Side-chain substitutions in a nanobody designed against a cyclophilin TM1367-like domain

The target was a bacterial cyclophilin TM1367-like domain-containing protein.

Target sequence: MPTPIRIVIKNLTLRAELNDSETAQAIASALPIESKANWWGDEIYFSTSVACDPAADARAEFEVGELGYWPPANAFCIFYGPTPISNGGKPKMANRGNPIGWVSDDTEKLHKLNKAATVRVELDQPEEEVSDGDC

Starting nanobody, numbered sequentially along the chain: EVQLVESGGGLVQAGGSLRLFCAASGFTPGAFLDAWLRQAPGKRREWVALILDEPYTWYADSVKDRFTISRDNAKNTVSLQMNSLKPEDTAIYFCARLRFDVGFLWGQGTQVTVSS

Here is the predicted structure of the unmutated complex.
Amino acid sequence: MPTPIRIVIKNLTLRAELNDSETAQAIASALPIESKANWWGDEIYFSTSVACDPAADARAEFEVGELGYWPPANAFCIFYGPTPISNGGKPKMANRGNPIGWVSDDTEKLHKLNKAATVRVELDQPEEEVSDGDC
Amino acid sequence: EVQLVESGGGLVQAGGSLRLFCAASGFTPGAFLDAWLRQAPGKRREWVALILDEPYTWYADSVKDRFTISRDNAKNTVSLQMNSLKPEDTAIYFCARLRFDVGFLWGQGTQVTVSS
């Protein structure tokens, strides 16, 4: 089952899902993550404490709205358009990364972010409703 | 504090070759990539070639099979061998180092001019 998450950058919140891969589940277990956002073309990335090797399905080309993990820097990657080495408009990592999920919301608002921001990734649950009978 | 300095540019006839060098001063911890970019007058900078610590390289289609990036970690240098040069290769060439936890460091550039 996908793991719902939300990605908060400045005043923008994006819903997303981590897939069932080993890498994605290691990230889910490490949430919440807060880090400094970095940009590489239409990619936002940031380092995490999660260390994983390249997966069997690691690849260089990603899709708009896809999430990746880049092992050399333990980086969580958010692709929303071409990177500087893209051919034909699809996002491309420098070498290969592990596919870890997808943004659920429209990514167009990412094009308007001012750079230099903190990013936070957390499990996407409603604010916990206290249902244990407190009066 | 960490600086990148390019050298090896100059004037060359079409069909000729040049080798550019980039010297990095100082230690760069962690994972990084090195790259060569170029900027022709009135144009945006474009990525020409990149290399990672693991032996992975990438080249823009316009230079593939003519340019070769290499790295010497012992000397802390990156080079770009440019063969079969064309007038459209005329540009200021920059080396760059991307630290994934910091961002880019740039050199000041070296001019390459290819005459026909």

All structures and binding effects described here came from computation rather than measurement.

The first design carried Y56S in CDR2 and was disfavored by the calculation. The nanobody's Tyr56 had packed against the target's Ala94 and Asn95 and hydrogen bonded to the Ala94 backbone. With serine, no reliable binding pose emerged, suggesting that a small hydroxyl side chain could not stand in for the ring. The starting sequence remained the current lead.

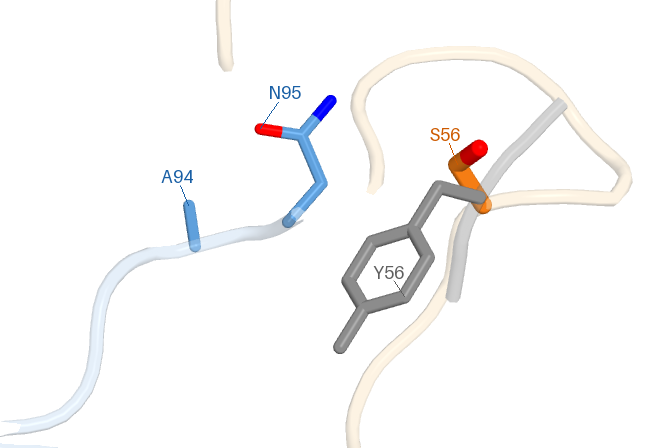
Y56S beside target Ala94 and Asn95, with the old side chain in gray, the new one in orange and target residues in blue. The close-ups each come from a single predicted structure, whose polar contacts are dashed; the text follows the consensus of the predictions, so the two can differ.

Y56F, at the same position, was favored. Phenylalanine gave up the hydrogen bond but still lay against the target's Ala94 and Asn95. The ring therefore seemed to be the useful part of tyrosine, whose hydroxyl may not have repaid the cost of shedding water. This design became the current lead.

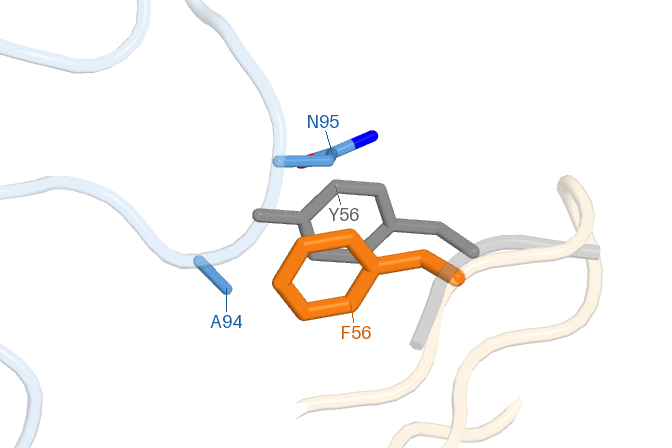
Y56F beside target Ala94 and Asn95.

The calculation favored L98H, in CDR3. Leucine had packed against the target's Tyr45 and Trp70, whereas histidine packed against Tyr45 and hydrogen bonded to it. The nanobody's Leu52 also lost touch with Trp70. A polar ring suited to a tyrosine partner apparently outweighed the lost nonpolar contact, and His98 joined Phe56 in the current lead.

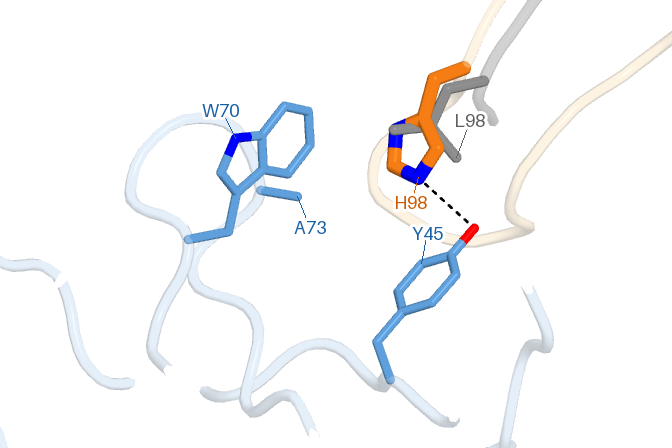
L98H among target Tyr45, Trp70 and Ala73.

W58F, in CDR2, was strongly disfavored. Trp58 had rested on the target's Ile85, and the phenylalanine design could not be placed with confidence. The broader indole ring was probably needed to cover this hydrophobic loop residue, so tryptophan stayed.

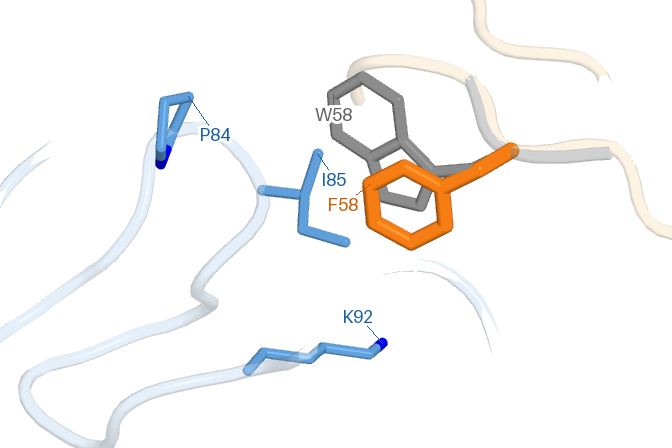
W58F laid onto the earlier design's pose, near target Pro84, Ile85 and Lys92.

Another CDR2 substitution, L52F, was disfavored. Phenylalanine kept leucine's contact with the target's Asn95 and also reached Pro72. The added contact did not account for the decline, although a rigid, bulky ring may have fitted the space less comfortably. The current lead kept Leu52.

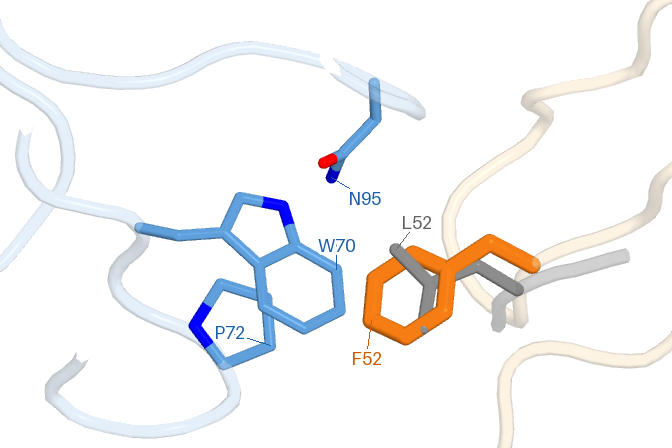
L52F near target Trp70, Pro72 and Asn95.

In CDR1, T28I was strongly disfavored and was dropped. Neither threonine nor isoleucine made steady contact with the target, and the only change noted at the interface was that the nanobody's Leu52 regained its packing on Trp70. The contacts left this result unexplained.

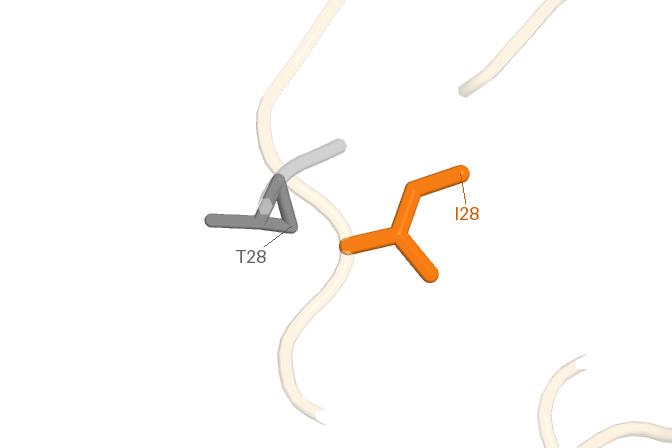
T28I with the old nanobody laid onto the new pose and no target residue close enough to show.

The next design combined L33Y, F56L and F100Y, and the calculation strongly disfavored it. In the current lead, Leu33 of CDR1 packed on the target's Trp70 and Ala94, Phe56 on Ala94 and Asn95, and Phe100 of CDR3 on Ser47, Ala73 and Asn74. The new design had no dependable pose. Crowding by the tyrosines or loss of the ring at 56 could have been responsible, and none of the three was kept.

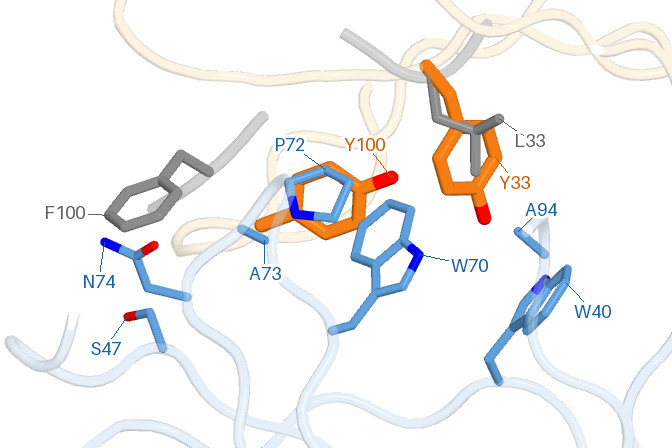
F100Y and L33Y laid onto the earlier design's pose, near target Trp40, Ser47, Trp70, Ala73 and Ala94.

F104L, in CDR3, was strongly disfavored. Phe104 had packed against the target's Trp40, and with leucine the modelled complex became uncertain. Since leucine is also hydrophobic, the result suggested that Trp40 called for the size and flat face of an aromatic partner. Phe104 was retained.

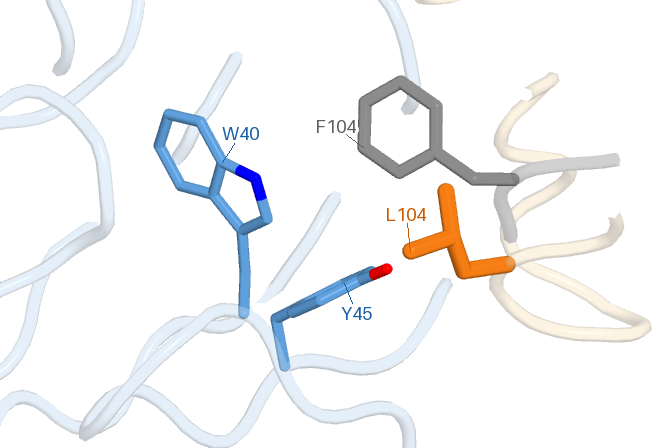
F104L near target Trp40 and Tyr45.

The calculation disfavored G103A, one residue earlier. Glycine had grazed the target's Asn38 and Tyr45, while alanine brushed only Asn38, and the nanobody's Phe100 picked up contact with Trp70. The methyl group may have restricted the backbone and shifted CDR3, though such light contacts offered little evidence. Glycine stayed.

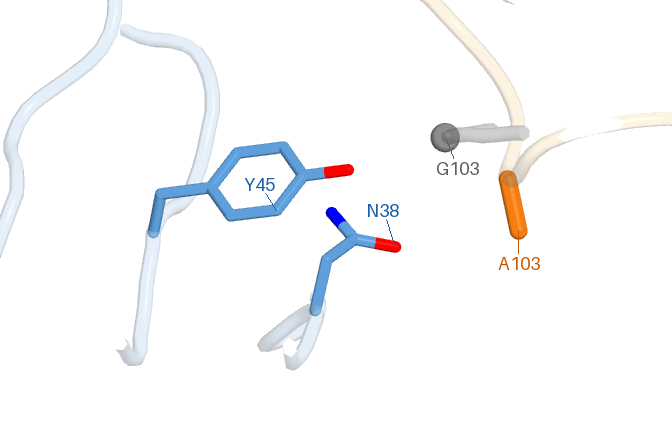
G103A near target Asn38 and Tyr45.

Together, L33I, L52V and F100A were disfavored. Ile33 held on to the target's Trp70 but lost Ala94. Val52 only skimmed Ala94 and Asn95, where leucine had packed on Asn95, and Ala100 made glancing contact with Asn38, Ser47 and Ala73 in place of phenylalanine's firmer packing. The interface appeared to have loosened with nothing in compensation, but no single substitution could be blamed. The current lead was unchanged.

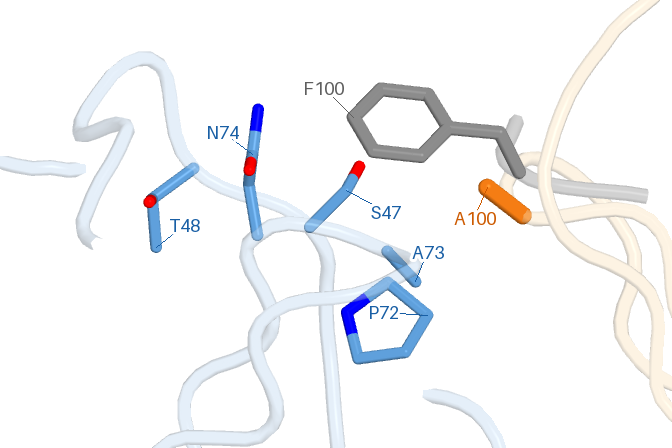
F100A near target Ser47, Pro72, Ala73 and Asn74.

H98W was strongly disfavored by the calculation. Histidine had both packed on and hydrogen bonded to the target's Tyr45, and tryptophan yielded no convincing pose. Indole was probably too large for a site that had accommodated leucine and histidine, and His98 remained.

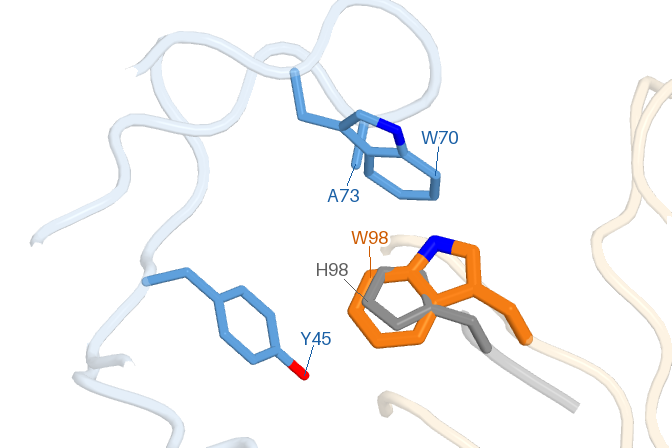
H98W among target Tyr45, Trp70 and Ala73.

A design with L52M, F56I and F104I was strongly disfavored and was set aside. The original residues had packed on the target's Asn95, on Ala94 and Asn95, and on Trp40, respectively, and the new design lacked a trustworthy pose. Losing the ring at 104 was a plausible cause, given the F104L result, but the other substitutions may have contributed.

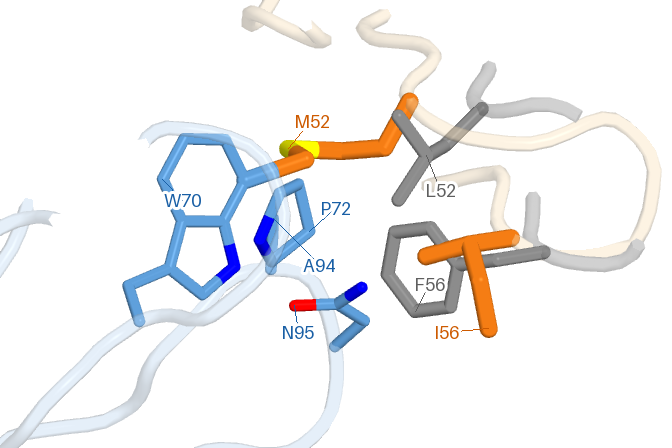
L52M and F56I near target Trp70, Pro72, Ala94 and Asn95.

The combination of F32Q, L52V and F100S was favored. In CDR1, Phe32 had made no lasting contact, whereas glutamine lay against the target's Trp70, Pro72 and Ala73. Val52 packed on Trp70 as well as Asn95. Ser100 kept contact with Ala73, gave up Asn74 and formed a backbone hydrogen bond with Ser47. A smaller residue at 100 may have left room for glutamine to settle in. Credit belonged to the set, especially as L52V had also appeared in a disfavored design, and all three entered the current lead.

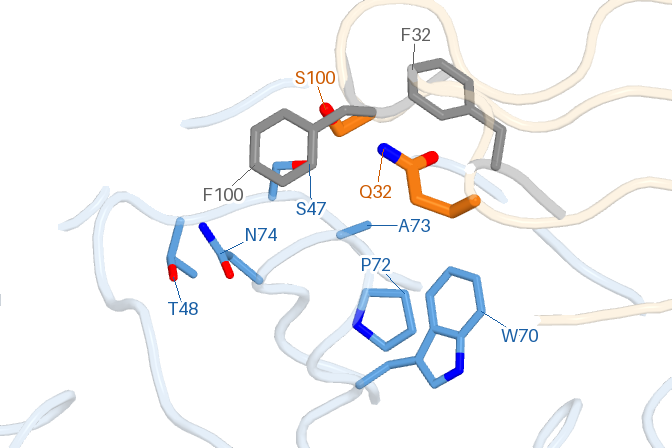
F100S and F32Q near target Ser47, Trp70, Pro72 and Ala73.

Made on this new background, T28I was neither favored nor disfavored to any clear degree, and Thr28 was kept. Again, neither side chain steadily touched the target. The earlier penalty thus seemed to depend on the surrounding sequence, or on uncertainty in the prediction.

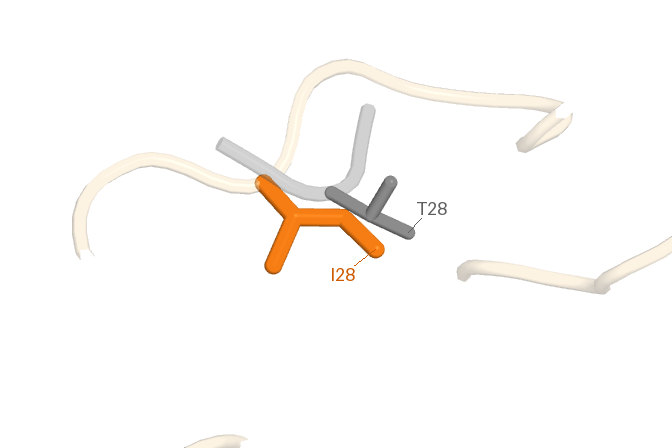
T28I, with no target residue close enough to show.

The calculation strongly disfavored L33R, L50E and F104Y in combination. Leu33 had packed on the target's Trp70, Leu50 of CDR2 on Trp40, Ile85 and Ala94, and Phe104 on Trp40. No credible pose remained. Burying charges against these nonpolar residues would be expected to weaken binding, although the hydroxyl at 104 was not tested separately. All three were discarded.

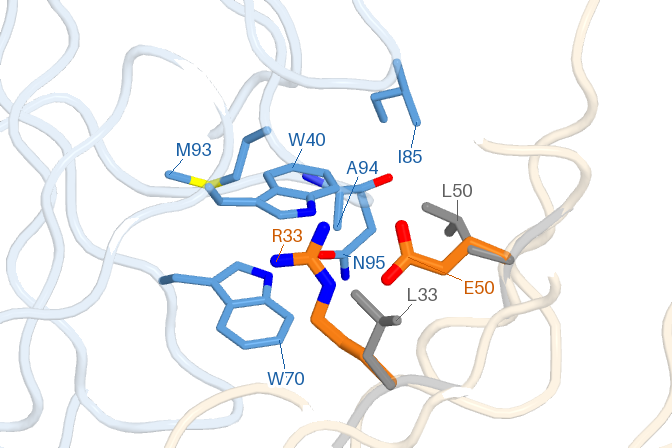
L33R and L50E laid onto the earlier design's pose, near target Trp40, Trp70, Ile85 and Ala94.

V52S, S100I and F104N, made together, were strongly disfavored. Val52 had packed on the target's Trp70 and Asn95, Ser100 had engaged Ser47 and Ala73, and Phe104 had lain against Trp40. This design had no well-defined pose. It replaced nonpolar partners of both tryptophans with polar residues and put a branched side chain at 100, any of which might have hurt. The current lead stood.

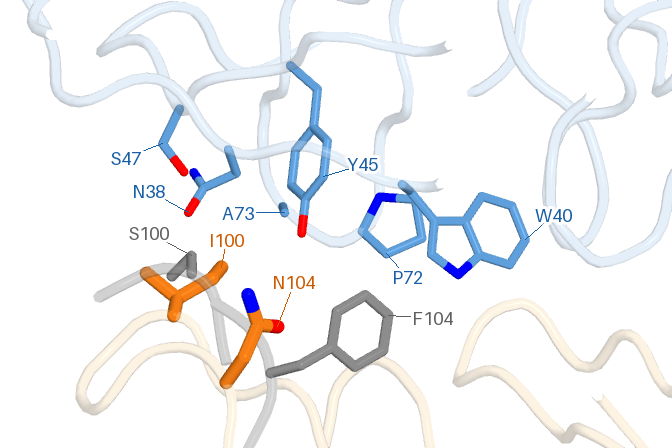
S100I and F104N laid onto the earlier design's pose, near target Trp40, Tyr45, Ser47 and Ala73.

A design bearing Q32Y, F56Y and H98L was disfavored. Tyr32 lost glutamine's contacts with the target's Trp70, Pro72 and Ala73. Tyr56 left Ala94, packing on Asn95 and Arg96 and hydrogen bonding to Arg96, while Leu98 packed on Tyr45 and Trp70 without histidine's hydrogen bond. Elsewhere in the nanobody, Leu33 and Val52 gained contact with Ala94 and Gly103 gained a backbone hydrogen bond with Asn38, but Ser100 lost its bond to Ser47. The gains apparently fell short of the losses, consistent with the earlier preferences for Phe56 and His98, and the substitutions were not adopted.

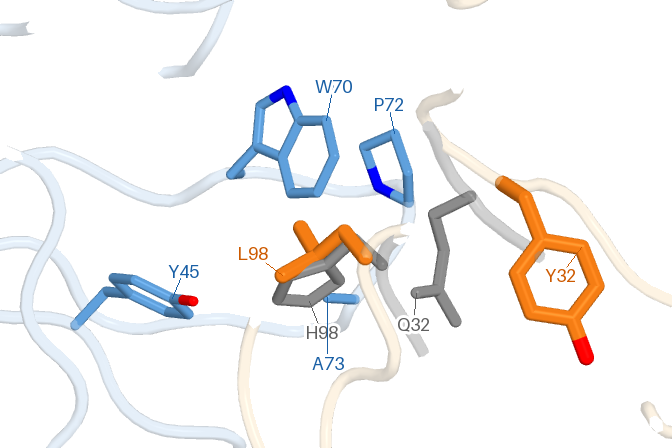
H98L and Q32Y near target Tyr45, Trp70, Pro72 and Ala73.

The best design overall carried F32Q, L52V, Y56F, L98H and F100S. The calculation strongly favored it over the starting nanobody, and its interface was predicted with moderate confidence.

Final sequence: EVQLVESGGGLVQAGGSLRLFCAASGFTPGAQLDAWLRQAPGKRREWVALIVDEPFTWYADSVKDRFTISRDNAKNTVSLQMNSLKPEDTAIYFCARHRSDVGFLWGQGTQVTVSS

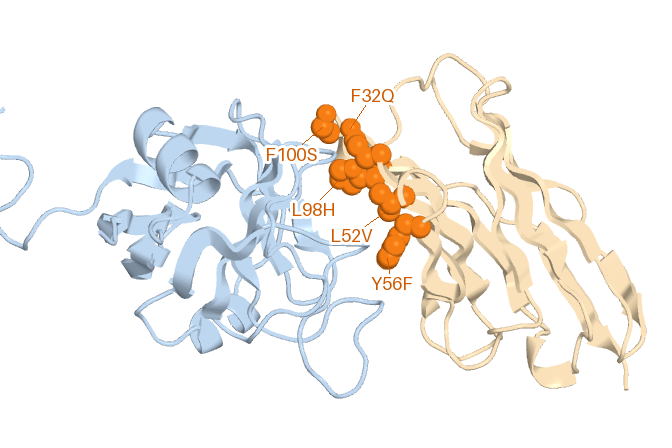
The whole final complex, with the target in pale blue, the nanobody in pale orange and side chains that differ from the start as orange spheres.

For this target, the predictions favored a nonpolar, largely aromatic cover over Trp40, Pro84, Ile85 and Ala94. The nanobody supplied it with Phe104 on Trp40, Trp58 on Ile85, Leu50 across Trp40, Ile85 and Ala94, and framework Trp47, which was never varied, on Trp40 and Pro84. Against the target's Ala94 and Asn95, position 56 did best with a ring lacking a hydroxyl. The target's Tyr45 was best matched at 98 by histidine, a compact ring able to hydrogen bond. Around the target's Ser47, Trp70, Pro72 and Ala73, the favored arrangement was glutamine at 32, valine at 52 and serine at 100, supported only as a group, with Leu33 also packing on Trp70.

The predictions argued against shrinking the rings at 56, 58 and 104, placing bulky aromatics at 52 or 98, and giving Gly103 a side chain. Charges at 33 and 50 also looked unsuitable, though they were tested only in combination. Position 28 lay off the interface and offered no predicted gain from isoleucine.